A lysine on one of the target's helices stood out at this site, because the starting nanobody met it with both a glutamate and an aspartate. The target was an EthD domain-containing protein from Actinomycetes. Every structure and binding outcome described here was a computational estimate, and none was measured.

Target sequence: MSYQISVCYGTPDDPAAFDEYYRTTHVPLAAKVPGLAGLSWGKCRSLDGSEPQFYAVAQLRFATEADLQQALASPEMKAAGKDVRNFATGGASMFVQQLESPLS

Starting nanobody: QVQLQESGGGLVQAGGSLRLSCAASGRTFELDAMGWFRQAPGKEREFVTAIRLRGGNTNYADSVKGRFTISRDNAKNTAYLQMNSLKPEDTAVYYCAGAEVYFPPLENWFDYWGQGTQVTVSS

Computed backbone of the complex, before any changes:
């Protein structure tokens, strides 16, 4: 089993500024988090073409619960978390999952 | 940049109640959450409860759910902890804590700390 922190971002005041800051500044900070098995993000689209509930979603993946807990306690995770206020003008929701992988 | 001052601690008999207050001063607009940790003699400091200052979302340690209630008065920059049905195992120094970013209820995520107030519950 693996573990994931998901971060769901609301629509920012300036989407182009969000995208640029996220890619150039935030991702390098998040990549420093110890124990990452993966880091991904993407902008959202609704299947019906309407405005999506979230502008973008990011995933920080960890192979074990111990890796997740070490990361949550790390100064790198705190620094990445504190950086969110610098670009996420539409807010951010964060939560943890234990992932079930029935096909892999 | 933020100072926290606890008050309201003291001696109480088991089954009794106490109300702690934590006044924040300085750059209080930087706070996302306020809460309490506690430390019994010879033990590590542990999370008790926290409240997000925007939206009012609360979180409680399992050991205090149903007995403790956290609340806030944003106009006074003050958080309150109502402690009911107190037990001897609640005896500890209670520390007010403040976080600029509230995510996990872990000590290292809280940036500001009060000096602590003693709560003693006698049997």
């Amino acid at each position: 089993m693996s573990y994931q922190i998901s971060v769901c971002y609301g629509t920012p005041d300036d989407p182009a500024a969000f995208d640029e800051y996220y890619r150039t500044t935030h991702v390098p900070l998040a990549a420093k988090v110890p124990g990452l098995a993966g880091l991904s993000w993407g902008k959202c689209r609704s299947l019906d073409g309407s405005e999506p509930q979230f502008y973008a979603v990011a995933q920080l993946r960890f192979a074990t619960e111990a890796d997740l807990q070490q990361a949550l306690a790390s100064p790198e995770m705190k620094a990445a978390g504190k950086d969110v206020r610098n670009f996420a003008t539409g807010g951010a929701s964060m939560f943890v999952q234990q992932l079930e992988s029935p096909l892999s | 940049q933020v100072q926290l001052q606890e008050s309201g601690g003291g001696l109480v008999q088991a089954g009794g109640s106490l109300r702690l207050s934590c006044a924040a001063s300085g750059r209080t607009f930087e706070l996302d959450a306020m809460g309490w940790f506690r430390q019994a003699p010879g033990k590590e400091r542990e999370f008790v409860t926290a409240i997000r200052l925007r939206g009012g979302n609360t979180n409680y340690a399992d050991s205090v759910k149903g007995r403790f209630t956290i609340s806030r008065d944003n106009a006074k920059n003050t958080a309150y902890l109502q402690m009911n049905s107190l037990k001897p195992e609640d005896t500890a120094v209670y520390y007010c804590a403040g976080a600029e970013v509230y995510f996990p209820p872990l000590e290292n995520w809280f940036d500001y700390w009060g000096q602590g107030t003693q709560v003693t519950v006698s049997s």

Residues were numbered sequentially along each chain, without an antibody numbering scheme. The lysine was the target's Lys82, in a helical region running from Leu72 to Arg85, near the strand residues Ile5, Val7 and Met94. The binder engaged this surface through its CDR3 loop. Each trial made one or more swaps in the template, meaning the best design up to that point.

## Trial 1: position 108

N108L replaced a CDR3 asparagine that lay against the target's Ala73 and hydrogen-bonded to its backbone, while its own backbone bonded to Lys78. Predicted affinity was essentially unchanged, so the template stayed.

Leu108 touched Ala73, Ser74 and Lys78 and kept the backbone bond to Lys78. The bond to Ala73 disappeared, as did the contact between the binder's Leu106 and the target's Leu72. The added nonpolar contact may have roughly offset these losses.

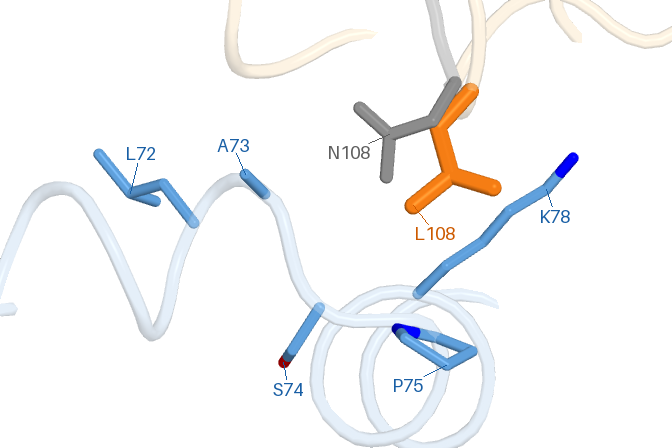
N108L is shown near Ala73, Ser74 and Lys78, with the old side chain in gray, the new one in orange and target residues in blue. Here and below, any dashes link polar atoms that lie close in one sampled model; the text follows the consensus of the predictions, so the two can differ.

## Trial 2: positions 104 and 108

P104T+N108I changed a CDR3 proline that only grazed the target's Leu72, along with the same asparagine at Ala73. The pair gave a predicted gain and became the template.

Thr104 rested on Leu72, while Ile108 covered Ala73 and Pro75 and retained the backbone bond to Lys78. The hydrogen bond to Ala73 was lost, and three binder residues gave up contacts: Phe103 with Ile5, Leu106 with Leu72, and Trp109 with Gly81. Isoleucine may have suited the nonpolar alanine and proline, and removing the binder's proline may have let the loop settle differently. Neither swap could be credited alone.

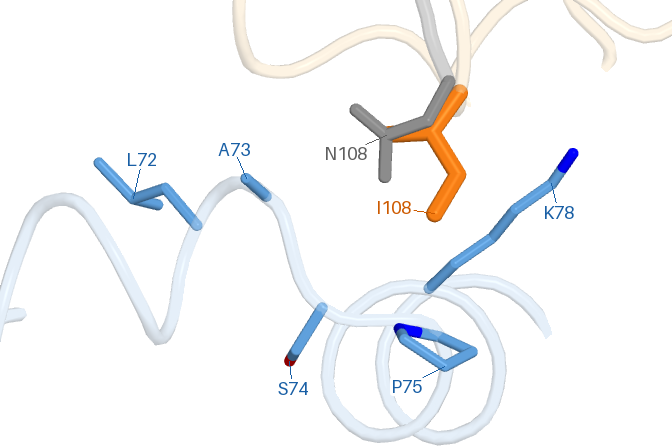
N108I is shown beside the target's Ala73, Pro75 and Lys78.

## Trial 3: position 101

V101I lengthened a CDR3 valine that sat against the target's Gly81 and Lys82. Predicted affinity was lower, and valine stayed.

Ile101 touched the same residues, but the binder's Thr104 lost its hold on Leu72. With no new partner for the extra carbon, the larger side chain may simply have nudged the loop out of place.

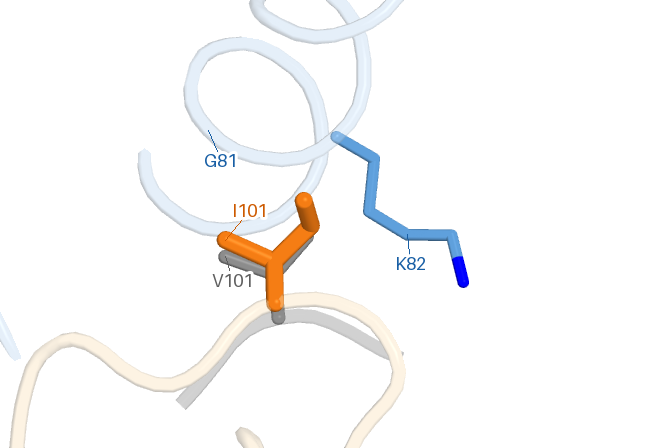
V101I is shown next to the target's Gly81 and Lys82.

## Trial 4: position 106

L106F put an aromatic ring in place of the CDR3 leucine resting on the target's Ala73. The result was a predicted loss, and the swap was dropped.

Phe106 reached Leu72 as well as Ala73, so the contacts alone did not explain the outcome. A broader footprint did not guarantee a better predicted fit.

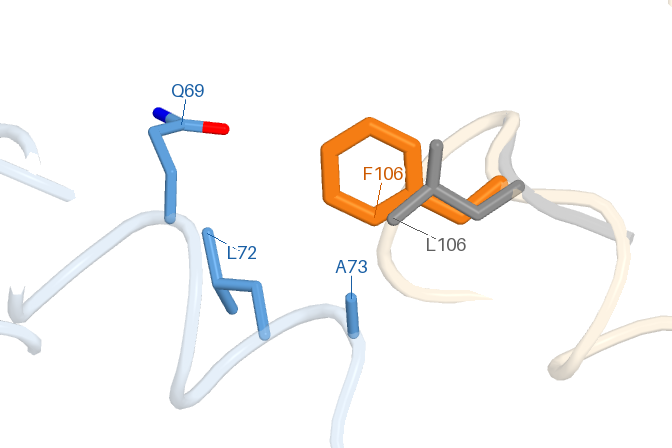
L106F is shown with the target's Gln69, Leu72 and Ala73.

## Trial 5: position 103

F103K introduced a positive charge where a CDR3 phenylalanine leaned on the target's Met94. This lowered predicted affinity, leaving the template as it was.

Lys103 still touched Met94 but found no salt bridge. Its flexible, charged side chain was probably a poorer match than a ring for the nonpolar methionine.

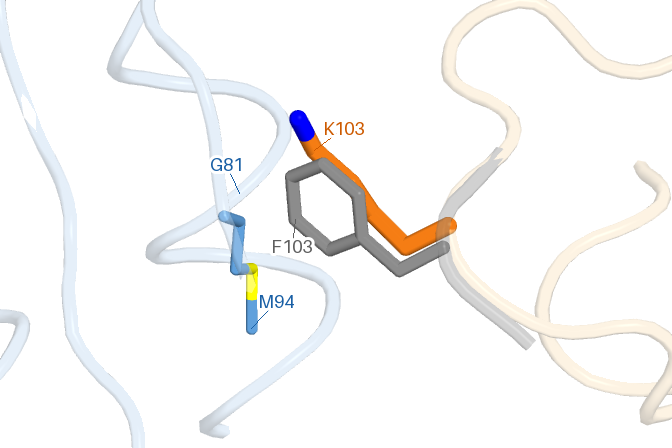
F103K is shown near the target's Gly81 and Met94.

## Trial 6: position 103

F103W enlarged the same ring on the target's Met94. Predicted affinity was higher, and tryptophan entered the template.

Trp103 kept Met94 and added Met77 and Gly81, spanning the strand and the helical region. Methionines mould well around aromatic rings, and glycine, lacking a side chain, lets a ring lie close to the backbone. The larger indole probably covered this surface more completely.

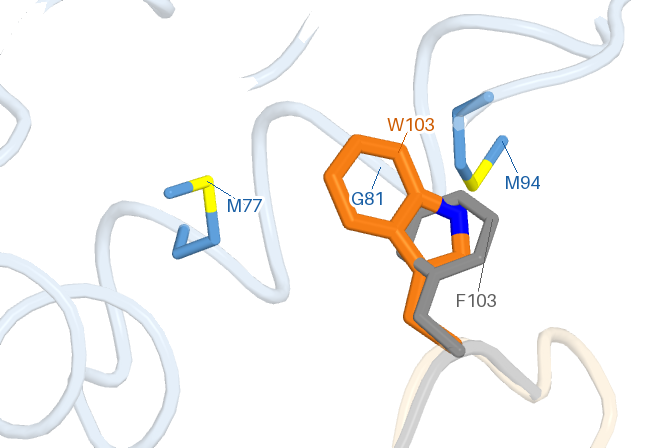
F103W is shown among the target's Met77, Gly81 and Met94.

## Trial 7: position 101

V101A trimmed the valine, which by now touched only the target's Lys82. A predicted gain followed, and alanine was carried forward.

Ala101 maintained that contact with just a methyl group. Together with the isoleucine result, this suggested that room was limited and that a small residue let the loop sit more comfortably against the helix.

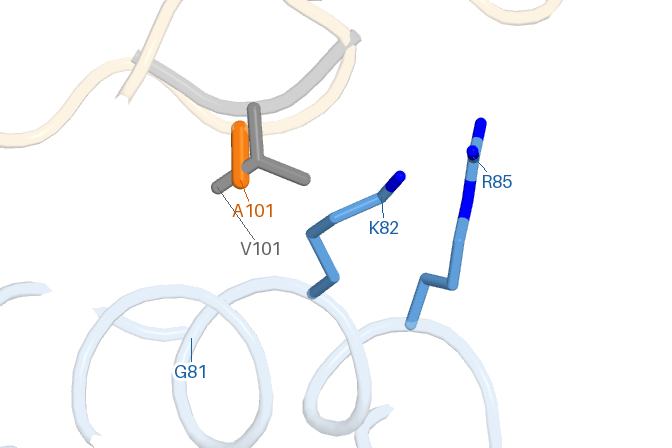
V101A is shown with the target's Gly81, Lys82 and Arg85.

## Trial 8: position 110

F110V shrank a CDR3 phenylalanine that made only glancing contact with the target's Lys78. The predicted loss was large, and the template was retained.

The variant could not be placed on the target with confidence. So little direct contact could hardly account for this. Phe110 may instead have supported the loop from within, as aromatic residues near the base of a nanobody's CDR3 often do.

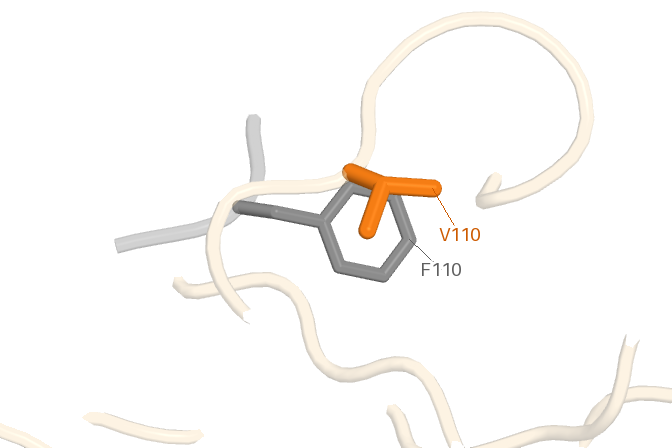
F110V is shown with no target residue close enough to be drawn.

## Trial 9: position 100

E100Y removed the CDR3 glutamate that lay along the target's Lys82 and formed salt bridges with Lys82 and Arg85. Predicted affinity was far lower, so glutamate stayed.

Tyr100 lay against both basic residues and hydrogen-bonded to Arg85. The binder's Glu30, in CDR1, picked up a salt bridge to Arg85, while Ala101 lost Lys82. The new contacts apparently could not replace a negative charge positioned between two positive ones.

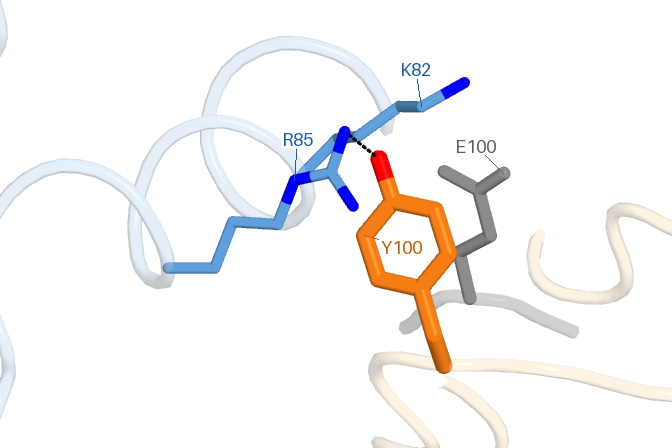
E100Y is shown beside the target's Lys82 and Arg85.

## Trial 10: position 103

W103F restored phenylalanine where tryptophan covered the target's Met77, Gly81 and Met94, this time with Ala101 present. It brought a large predicted loss and was not kept.

Phe103 held Gly81 and Met94 but missed Met77. The binder's Thr104 regained contact with Leu72, whereas Trp109 lost the contact with Gly81 that it had recovered earlier. This reversal supported the idea that the indole's extra reach mattered.

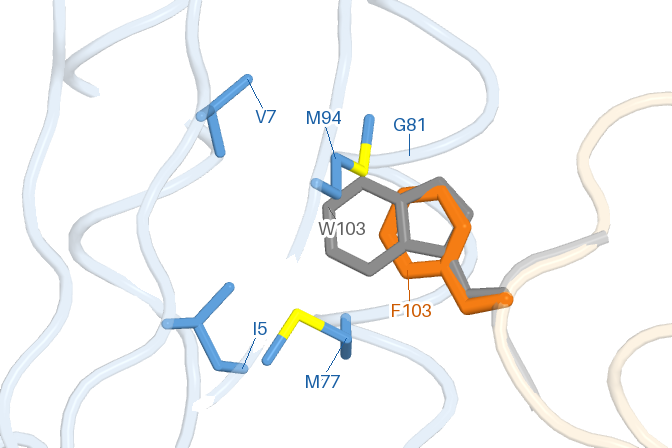
W103F is shown with target residues including Met77, Gly81 and Met94.

## Trial 11: position 108

I108G removed the side chain covering the target's Ala73 and Pro75. Predicted affinity fell, and isoleucine remained.

Gly108 preserved only the backbone bond to Lys78. This indicated that the isoleucine side chain contributed in its own right, probably through nonpolar contact, although glycine may also have loosened the loop.

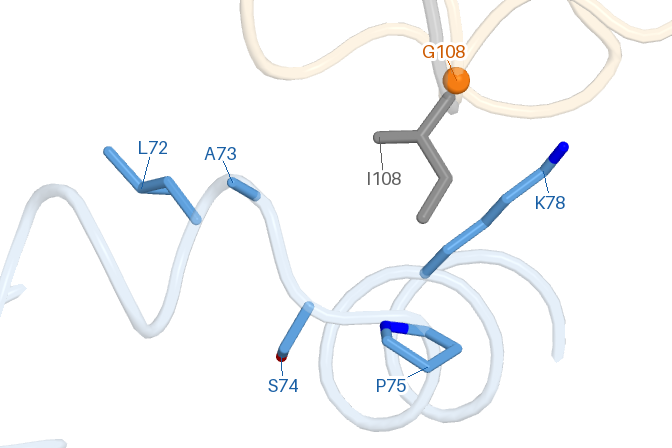
I108G is shown near the target's Ala73, Pro75 and Lys78.

## Trial 12: positions 100 and 103

E100D+W103F shortened the acid paired with the target's Lys82 and Arg85 and reduced the ring on Met77, Gly81 and Met94. The combination was discarded after a large predicted loss.

No reliable binding arrangement emerged. Aspartate has less reach than glutamate, but W103F had already caused a large predicted loss alone, so the effect of E100D remained unknown.

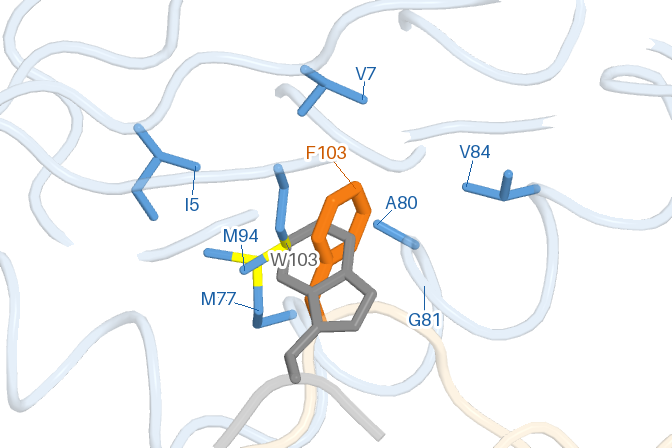
W103F, one of the paired swaps, is shown with target residues including Met77, Gly81 and Met94.

## Trial 13: position 110

F110L placed leucine where the binder's phenylalanine brushed the target's Lys78. Predicted affinity dropped sharply, and the template stood.

As with valine, the complex could not be modelled confidently. Hydrophobicity alone seemed insufficient, which suggested that the ring's size or flat shape helped to organize CDR3.

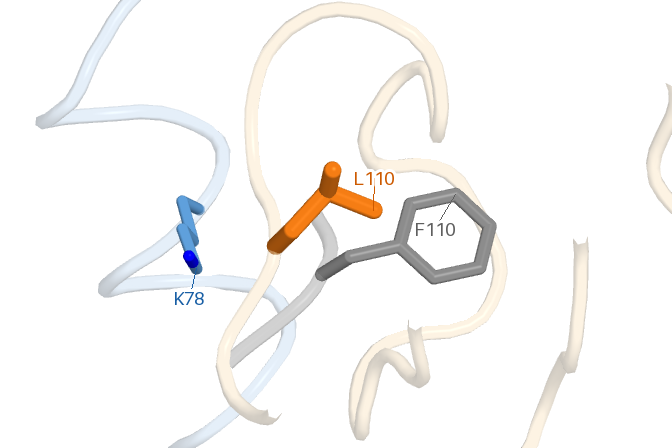
F110L is shown with the target's Lys78.

## Trial 14: positions 108 and 110

I108V+F110W shortened the side chain on the target's Ala73 and Pro75 and enlarged the ring at the fringe of Lys78. The outcome was a large predicted loss, and neither swap was kept.

Val108 retained Ala73 and the backbone bond to Lys78 but no longer reached Pro75. Trp110 still only skimmed Lys78. The lost contact, crowding within the binder, or both could have been responsible.

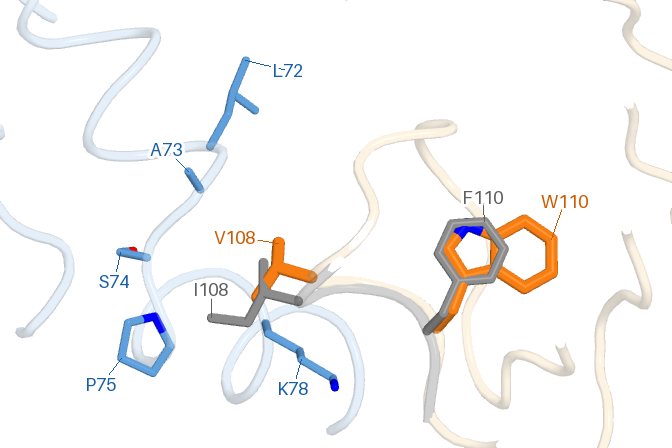
I108V+F110W is shown with target residues including Ala73, Pro75 and Lys78.

## Trial 15: positions 30 and 104

E30D+T104S shortened the CDR1 glutamate whose backbone hydrogen-bonded to the target's Arg85, and the CDR3 threonine that now only grazed Leu72. Predicted affinity was much lower, so the template was unchanged.

Asp30 scarcely met Arg85, and Ser104 had no consistent target contact. The binder's Leu106 also lost Ala73, and Ile108 lost Pro75. These small changes may have shifted the loop or the binder's overall seating, but their effects could not be separated.

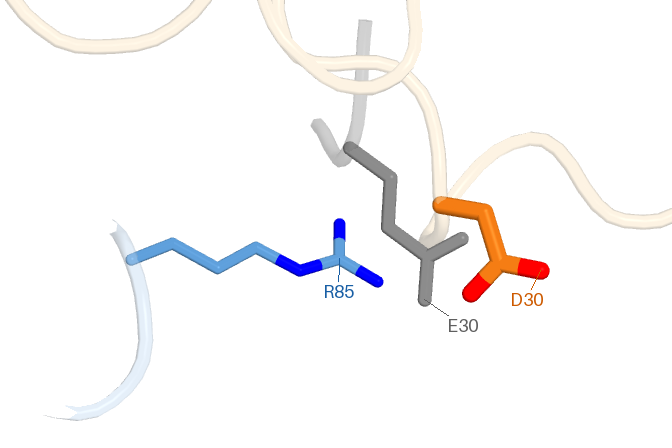
E30D is shown beside the target's Arg85.

## Trial 16: positions 103 and 108

W103E+I108Y put an acid in place of the ring on the target's Met77, Gly81 and Met94, and a bulky tyrosine in place of the isoleucine on Ala73 and Pro75. The pair produced a large predicted loss and was set aside.

The binder's placement became uncertain. A charge facing methionines would agree with the earlier lysine result, but tyrosine might also have been too large for its site.

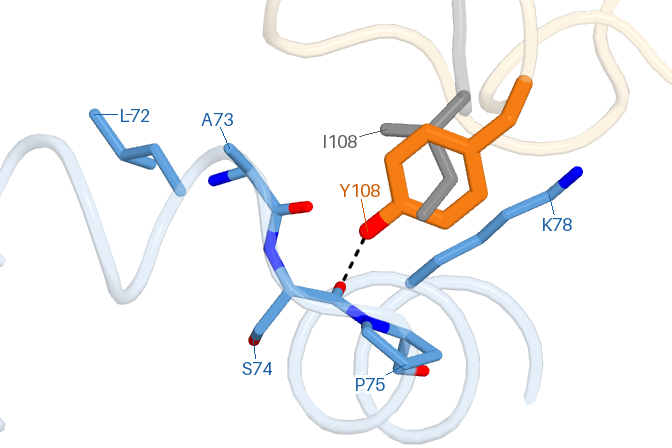
I108Y is shown with target residues including Ala73, Pro75 and Lys78.

## Trial 17: positions 30 and 111

E30F+D111S replaced the glutamate whose backbone bonded to the target's Arg85, and the CDR3 aspartate that formed salt bridges with Lys78 and Lys82. Predicted affinity was far lower, and the template stayed.

Again there was no dependable model of the complex. Removing two acids near a basic surface was a plausible cause, though neither swap was tested alone.

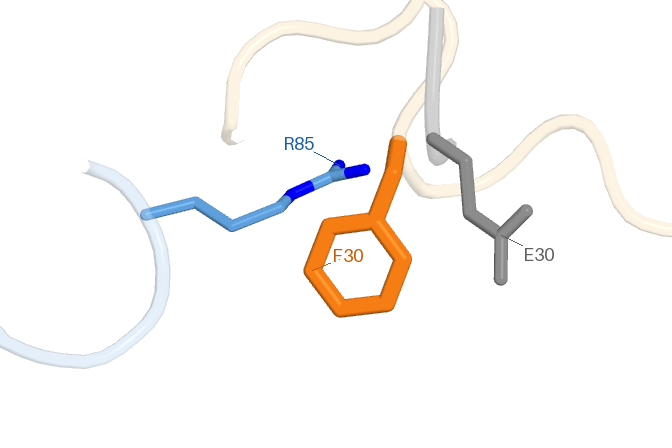
E30F is shown near the target's Arg85, with the variant laid onto the earlier design's pose.

## The resulting design and its site

The best design came from trial 7 and carried V101A+F103W+P104T+N108I. It showed a large predicted gain over the start, with a confidently modelled interface.

Final nanobody: QVQLQESGGGLVQAGGSLRLSCAASGRTFELDAMGWFRQAPGKEREFVTAIRLRGGNTNYADSVKGRFTISRDNAKNTAYLQMNSLKPEDTAVYYCAGAEAYWTPLEIWFDYWGQGTQVTVSS

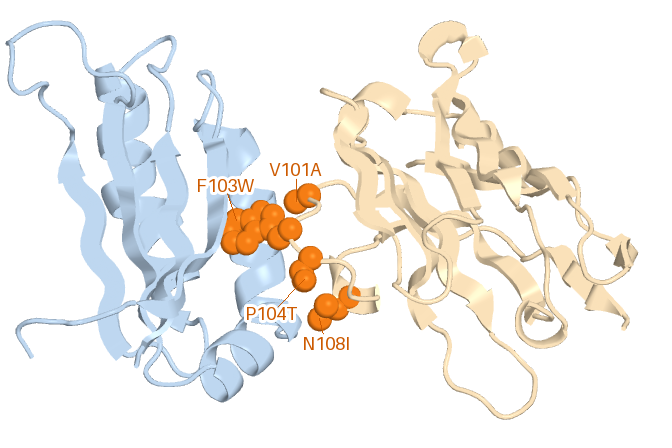
The whole final complex is shown with the target in pale blue, the binder in pale orange and the side chains that differ from the start as orange spheres.

The predictions favored a binder that paired acids with the target's basic residues and covered the neighboring nonpolar surface. The binder's Glu100 met Lys82 and Arg85, Asp111 met Lys78 and Lys82, and the backbone of Glu30 bonded to Arg85. Of these, only Glu100 was tested alone.

On the nonpolar side, the predictions favored tryptophan at binder position 103, across Met77, Gly81 and Met94. They also favored a branched hydrophobic residue such as isoleucine at 108, on Ala73 and Pro75, and leucine over phenylalanine at 106. The binder's Trp109, never varied, lay on Met77, Lys78 and Gly81 and hydrogen-bonded to the backbone of Leu72. Position 101 did best with a small alanine, and Thr104 was kept without being tested alone.

The predictions argued against a charge or smaller ring at 103, extra bulk at 101 or 106, glycine at 108, and giving up the acid at 100. They also argued against an aliphatic replacement for Phe110, which appeared important despite hardly reaching the target.